Designing a minibinder against DNA-deoxyinosine glycosylase

The target is DNA-deoxyinosine glycosylase from Gammaproteobacteria, a DNA repair enzyme.

Target sequence: MLLTGLAPIAGQGARILILGSMPGAASLAQQSYYAHPANAFWSLLGEVLDCEFPSGMPARARLLIRRRIALWDVVHRCRRSGSLDSAIERASVEPNDLPRLLQQYPSIGQVFFNGAAAEALYRRIPRVHVDAARPGLCYQRLPSSSPANASWTRARKLAAWRAIGIALDSA

Starting binder, 85 residues: DEEEEEEEKLSEELEEILEDYKEFFREVMKELEEDQKEELKKRPPGPPGDDDEDFREMIRELRDDFKADFEYVQELFRKNREELQ

This is the structural model for those sequences.
Amino acid sequence: MLLTGLAPIAGQGARILILGSMPGAASLAQQSYYAHPANAFWSLLGEVLDCEFPSGMPARARLLIRRRIALWDVVHRCRRSGSLDSAIERASVEPNDLPRLLQQYPSIGQVFFNGAAAEALYRRIPRVHVDAARPGLCYQRLPSSSPANASWTRARKLAAWRAIGIALDSA
Amino acid sequence: DEEEEEEEKLSEELEEILEDYKEFFREVMKELEEDQKEELKKRPPGPPGDDDEDFREMIRELRDDFKADFEYVQELFRKNREELQ
Repeated sequence: MLLTGLAPIAGQGARILILGSMPGAASLAQQSYYAHPANAFWSLLGEVLDCEFPSGMPARARLLIRRRIALWDVVHRCRRSGSLDSAIERASVEPNDLPRLLQQYPSIGQVFFNGAAAEALYRRIPRVHVDAARPGLCYQRLPSSSPANASWTRARKLAAWRAIGIALDSA
Repeated sequence: DEEEEEEEKLSEELEEILEDYKEFFREVMKELEEDQKEELKKRPPGPPGDDDEDFREMIRELRDDFKADFEYVQELFRKNREELQ
């Protein structure tokens, strides 16, 4: 099985983009966003949208697109195929082509960072700063959905994540 | 036996994924630390500020996420081997 960075999820009319920092091991192994069972991403987003996300990634992607939500990570990951490959090391920190994504989906008006690392990586990688291409974007950091985020209760995370619903309603 | 061979191939693929992910994570962290050193050289000498705290928060968050993901995949692999026995 080839392990590659996850493709973006986006459809015409997307209103928001949710960005993670980089794909996790469970997500890469299963080729599914936020695959760790203790990650709150799908349950928080489902509660915000008043819907229940299905367990399969293709059905999840269709629902995201129907709800006008795009999803990606700041940094991509390239697979090393069973042998040493120095090319993987060179690609390991390259950002995803976020300027191209945002040009392809000009209806996206707001970017949400899932955690502090996503926001910090976005600011540190000059090519992902898209001011020339999209000067009117709004940005907001959300508390990370990661199971490692023990400092936020689920109630606090949910309250912050409702900003997604507000952004979607502000059409 | 076909089922056992498929499960063994999947287990080997998961081990490769973990090895590749560990190496990937090491290189990302190394590059981020090197980038921070270069940024610090550009500013006047002085005590650490909010930018240093933001960098440390980013690094901590990445490390915590890596540990949680890596441990989960390792445990999933261990459970699958135990169920085959």

The site spans the target's Met22 to Ala26, the His36/Pro37 loop, strand residues around Val93, and the helical stretch from Ala116 to Arg124. The binder meets it with two helices. All structures here are modeled, so every effect on binding is a prediction rather than a measurement.

Round 1. A68S/D69S changes helix 2, where Ala68 grazes the target's His36 and Pro147, and Asp69 rests on its Gly24 and Ala25. The predicted effect on affinity is detrimental. Ser68 remains marginal, while Ser69 hydrogen-bonds to the target backbone at Ala25 and Ala26. Less close packing against Ala25 may outweigh those bonds.

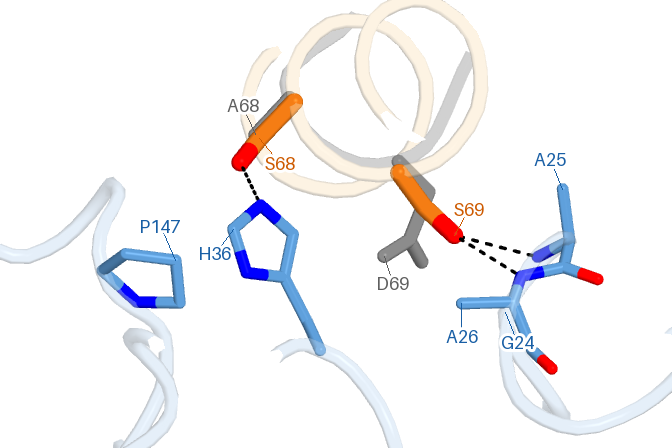
A68S/D69S near target Gly24, Ala25, Ala26, His36 and Pro147, with old side chains gray, new ones orange and target residues blue. Each close-up shows one of several predicted models, with close polar atoms joined by dashes; the description keeps to bonds found in a majority of the models.

Round 2. E27I/F55L replaces residues that only brush the target, Glu27 at Val93 and Phe55 at Arg124. Introduced into this binder, the pair is a predicted setback. Ile27 settles against target Cys78 and Ala91, and Leu55 against Arg124, though binder Tyr21 loses target Leu28. These mostly added contacts do not explain the decline.

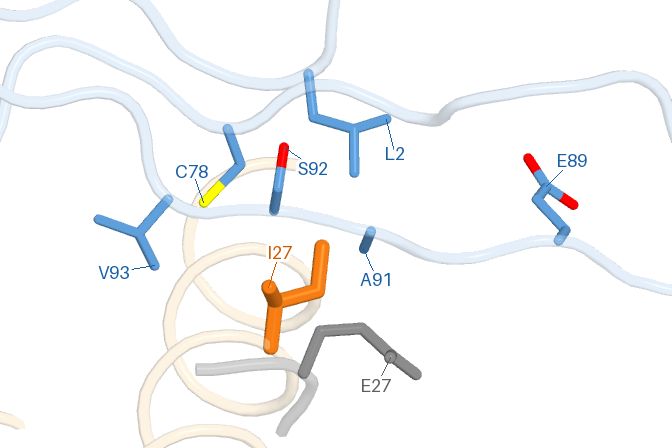
E27I near target Cys78, Ala91 and Val93.

Round 3. E31G/Q36I alters Glu31, which lies against target Val93, and Gln36, which skims target Arg124. The change sharply decreases predicted affinity, leaving no reliable bound structure. Glycine removes a side chain and tends to weaken helices, a plausible cause, but Ile36 may contribute.

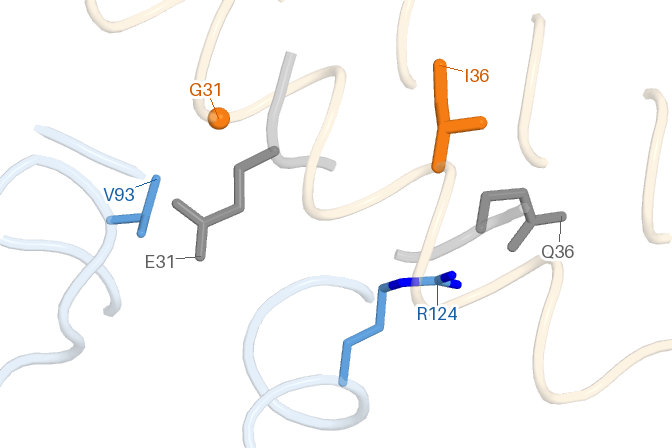
E31G/Q36I overlaid on the earlier pose, with target Val93 and Arg124.

Round 4. E31Y/Y72L revisits Glu31 beside target Val93 and replaces Tyr72, which covers target Ala26, His36 and Pro37. The modeled effect on binding is strongly unfavorable. The binder's placement becomes uncertain, so this round cannot distinguish a poor fit at 31 from the loss of a useful ring at 72.

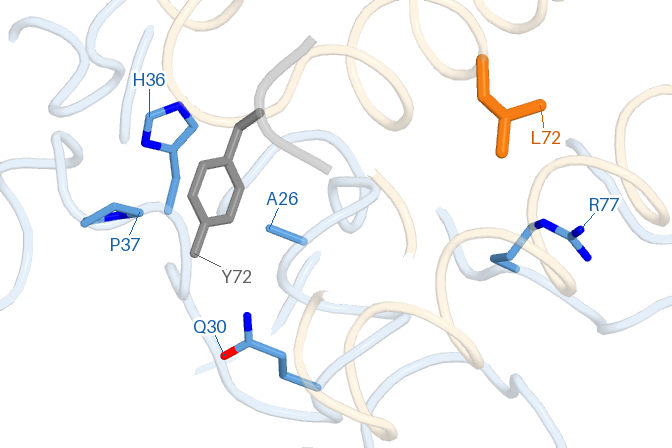
Y72L overlaid on the earlier pose, with target Ala26, His36 and Pro37.

Round 5. In E13A/E16A/F24L/E61K, Glu13 grazes target Met1, Glu16 has no lasting partner, and Phe24 meets target Met22, Arg77 and Ser92. Glu61 lies along target Gly115 to Ala117, hydrogen-bonding to the backbone of Ala116 and Ala117. Predicted affinity turns out much lower, with no dependable pose. Lysine cannot accept hydrogen bonds as glutamate does, which makes E61K one suspect.

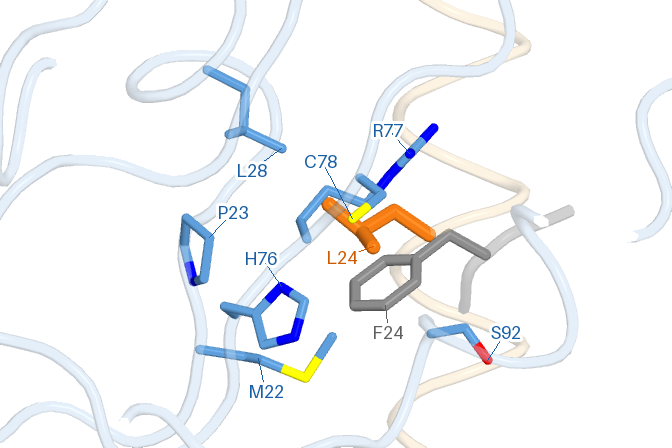
F24L overlaid on the earlier pose, with target Met22, Arg77 and Ser92.

Round 6. F24Q/V28L changes Phe24, on target Met22, Arg77 and Ser92, and Val28, on target Met22 and Val93. Little effect on affinity is expected. Gln24 shifts to target Ala91 and Leu28 keeps valine's partners, suggesting that the ring at 24 is dispensable in this pairing. The starting design remains the running best.

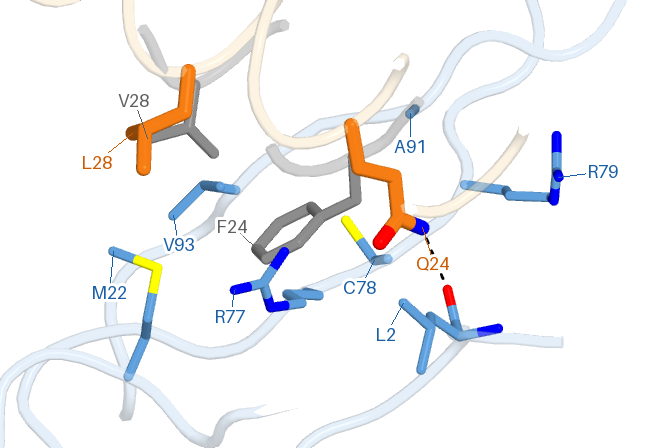
F24Q/V28L near target Met22, Arg77, Ala91 and Val93.

Round 7. I17T replaces an isoleucine touching the target's Met1 and Leu3. In this binder it is predicted to be roughly neutral. The smaller, polar threonine holds no stable contact, so packing at the target's N-terminus probably adds little. The mutation is not kept.

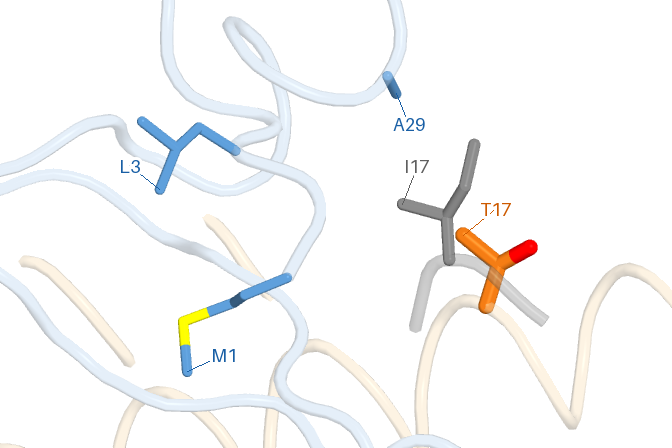
I17T near target Met1, Leu3 and Ala29.

Round 8. E23I/E31R/E61Q/D69N replaces Glu23, which has no consistent partner, Glu31 on target Val93, Glu61 on target Gly115 to Ala117, and Asp69 on target Gly24 and Ala25. The change greatly decreases modeled affinity, and no trustworthy complex emerges. Losing so much negative charge beside an arginine-rich surface may matter, but no mutation is isolated.

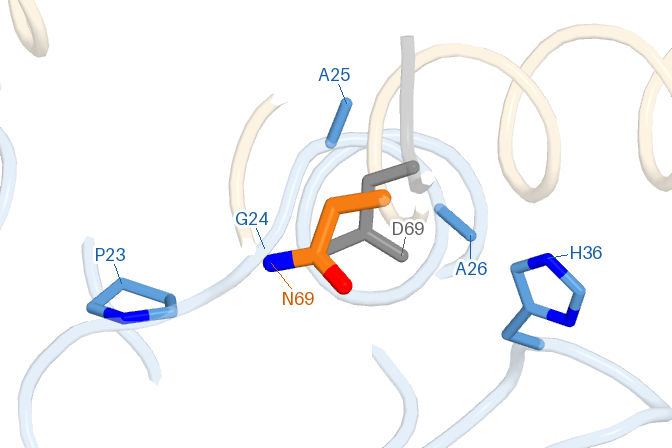
D69N overlaid on the earlier pose, with target Gly24, Ala25 and Ala26.

Round 9. E39R changes a helix 1 glutamate with no persistent target contact. The predicted effect on binding is favorable, and this becomes the running best. Arg39 lies against target Arg124 despite their like charges. Arginines can stack their flat ends, so the added packing may outweigh the repulsion.

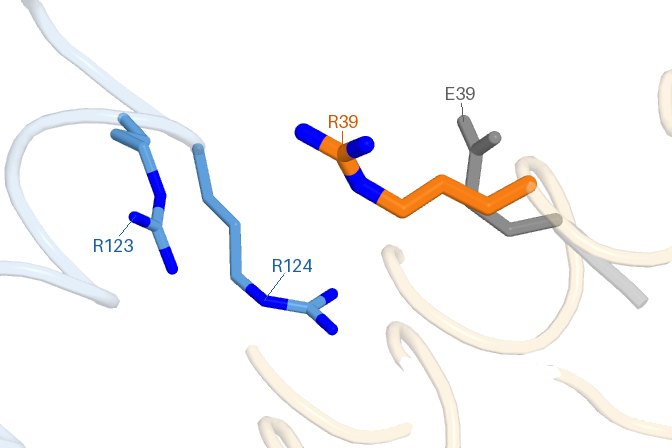
E39R near target Arg123 and Arg124.

Round 10. F24Y/E27W/L32S/D35W alters Phe24, now on target Met22, Arg77 and Val93, and Glu27, which brushes target Ala91. It also removes Leu32 from target Leu121 and Asp35 from a salt bridge with target Arg124. Predicted affinity turns out far lower, without a credible pose. Crowding by tryptophan, lost nonpolar contact and the broken salt bridge are all possible causes.

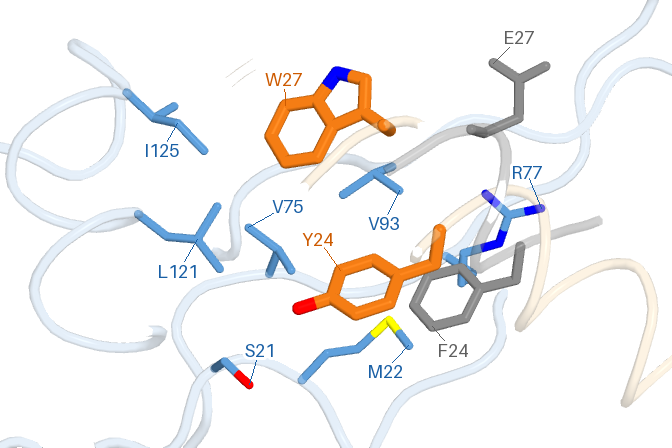
F24Y/E27W near target Met22, Arg77 and Val93.

Round 11. E27L/D69E changes Glu27, at the edge of target Ala91, and Asp69, which touches target Gly24 and Ala25 and bonds to the latter's backbone. The expected effect on affinity is beneficial, and both mutations carry forward. Leu27 covers target Cys78 and Ala91, while Glu69 adds contact with His36 and a bond to the Ala26 backbone. Ile27 and Ser69 made similar contacts without a gain, so precise fit or the accompanying mutations probably matter.

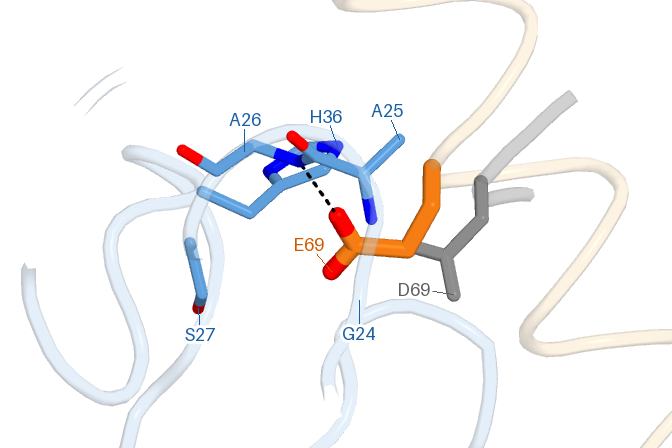
D69E near target Gly24, Ala25, Ala26 and His36.

Round 12. L14I changes a leucine that just reaches target Ala29. It is a near-neutral change for predicted binding and is not kept. Ile14 makes no regular contact, and gains and losses elsewhere seem to cancel, as might be expected for a peripheral position.

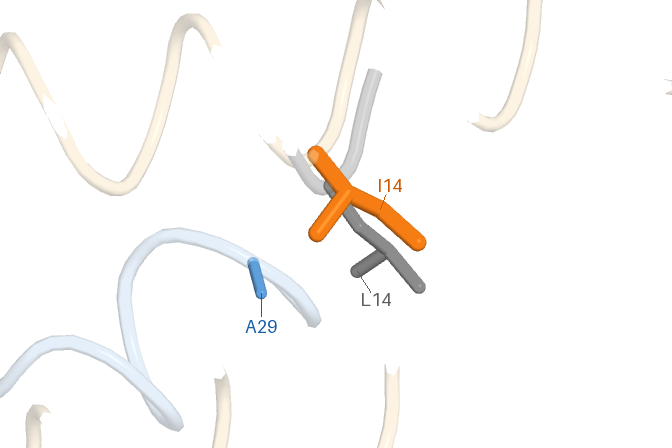
L14I near target Ala29.

Round 13. Y72L, alone this time, removes the ring spanning target Ala26, His36 and Pro37. The change steeply decreases predicted affinity and is discarded. Leu72 keeps His36 and Pro37 but loses Ala26, suggesting that this patch needs tyrosine's breadth and reach. This mutation could also account for much of the loss in round 4.

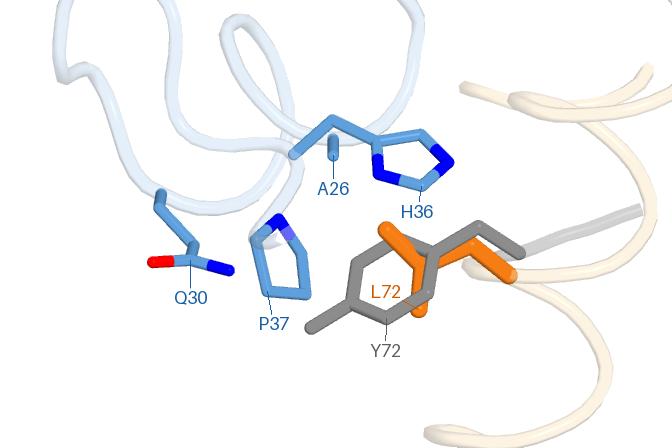
Y72L near target Ala26, His36 and Pro37.

Round 14. F24R/E31F/L32F/A68I replaces Phe24, now among target Leu3, Met22, Pro23, Val75, Arg77 and Cys78. It also changes Glu31 on target Ser92 and Val93, Leu32 on target Leu121, and Ala68, which forms a backbone hydrogen bond with target His36. The modeled effect on binding is favorable, giving a new running best.
Arg24 bonds to the target's Leu3 backbone and still touches Met22 and Cys78. Phe31 and Phe32 together cover target Val93, Ala120, Leu121, Arg124 and Ile125, while Ile68 meets target His36, Pro147 and Ala148. Broader nonpolar burial is a likely reason, though the credit cannot be divided.

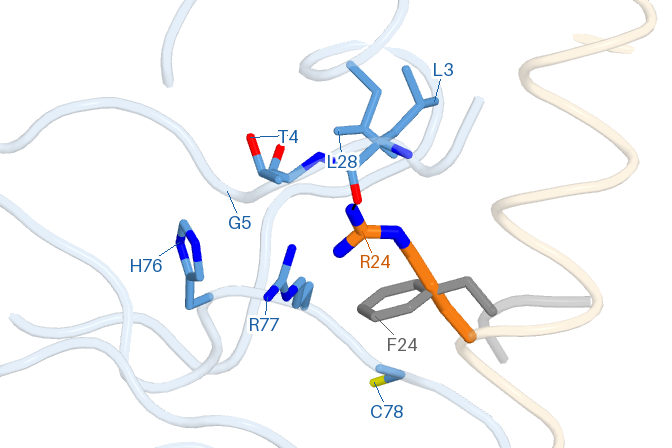
F24R near target Leu3, Arg77 and Cys78.

Round 15. I17V/V28L changes Ile17, now on target Leu28 and Ala29, and Val28, on target Met22. Predicted affinity turns out about the same, and neither mutation is kept. Val17 trades target Leu28 for Leu3, and the new leucine adds target Cys78, but binder Phe31 loses target Arg124. Both positions appear tolerant of modest size changes.

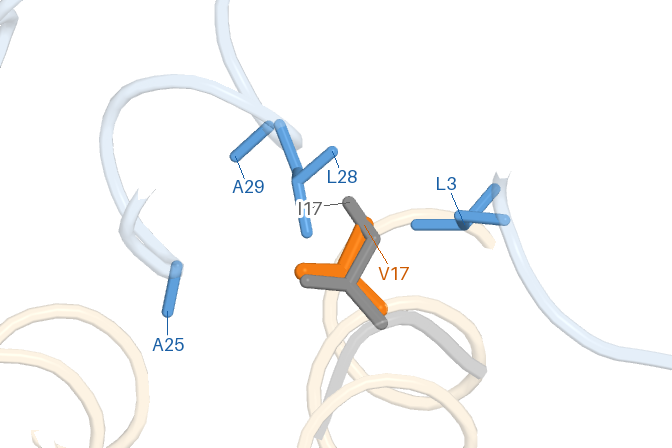
I17V near target Leu3, Leu28 and Ala29.

The overall best is the round 14 design, carrying F24R/E27L/E31F/L32F/E39R/A68I/D69E. It is predicted to bind far better than the start, with a confidently modeled interface.

Final binder: DEEEEEEEKLSEELEEILEDYKERFRLVMKFFEEDQKERLKKRPPGPPGDDDEDFREMIRELRDDFKIEFEYVQELFRKNREELQ

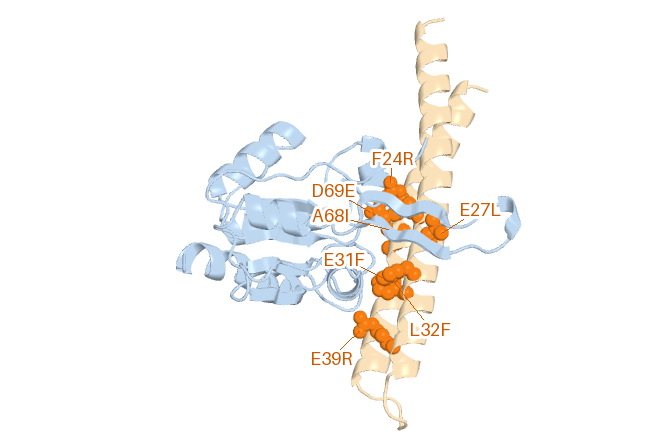
The final complex, with the target pale blue, the binder pale orange and side chains that differ from the start as orange spheres.

The predictions favor tyrosine at binder position 72, over target Ala26, His36 and Pro37, and this is the clearest single requirement. Nearby, they favor Glu69 bonding to the target's Ala25 and Ala26 backbone, and nonpolar Ile68 beside target Pro147. On helix 1, they favor phenylalanines at 31 and 32 around target Leu121, Leu27 over target Cys78 and Ala91, and Arg24 reaching the target's Leu3 backbone. Apart from Tyr72, these preferences come from combined mutations. Target Arg124 accommodates both a salt bridge from Asp35 and packing by Arg39, so charge alone is a poor guide.

Binder positions 14, 17 and 28 look forgiving. The predictions argue against leucine at 72 and, less certainly, against glycine at 31, serine at 32, 68 or 69, tryptophan at 27 or 35, and replacing Glu61, each seen only alongside other mutations.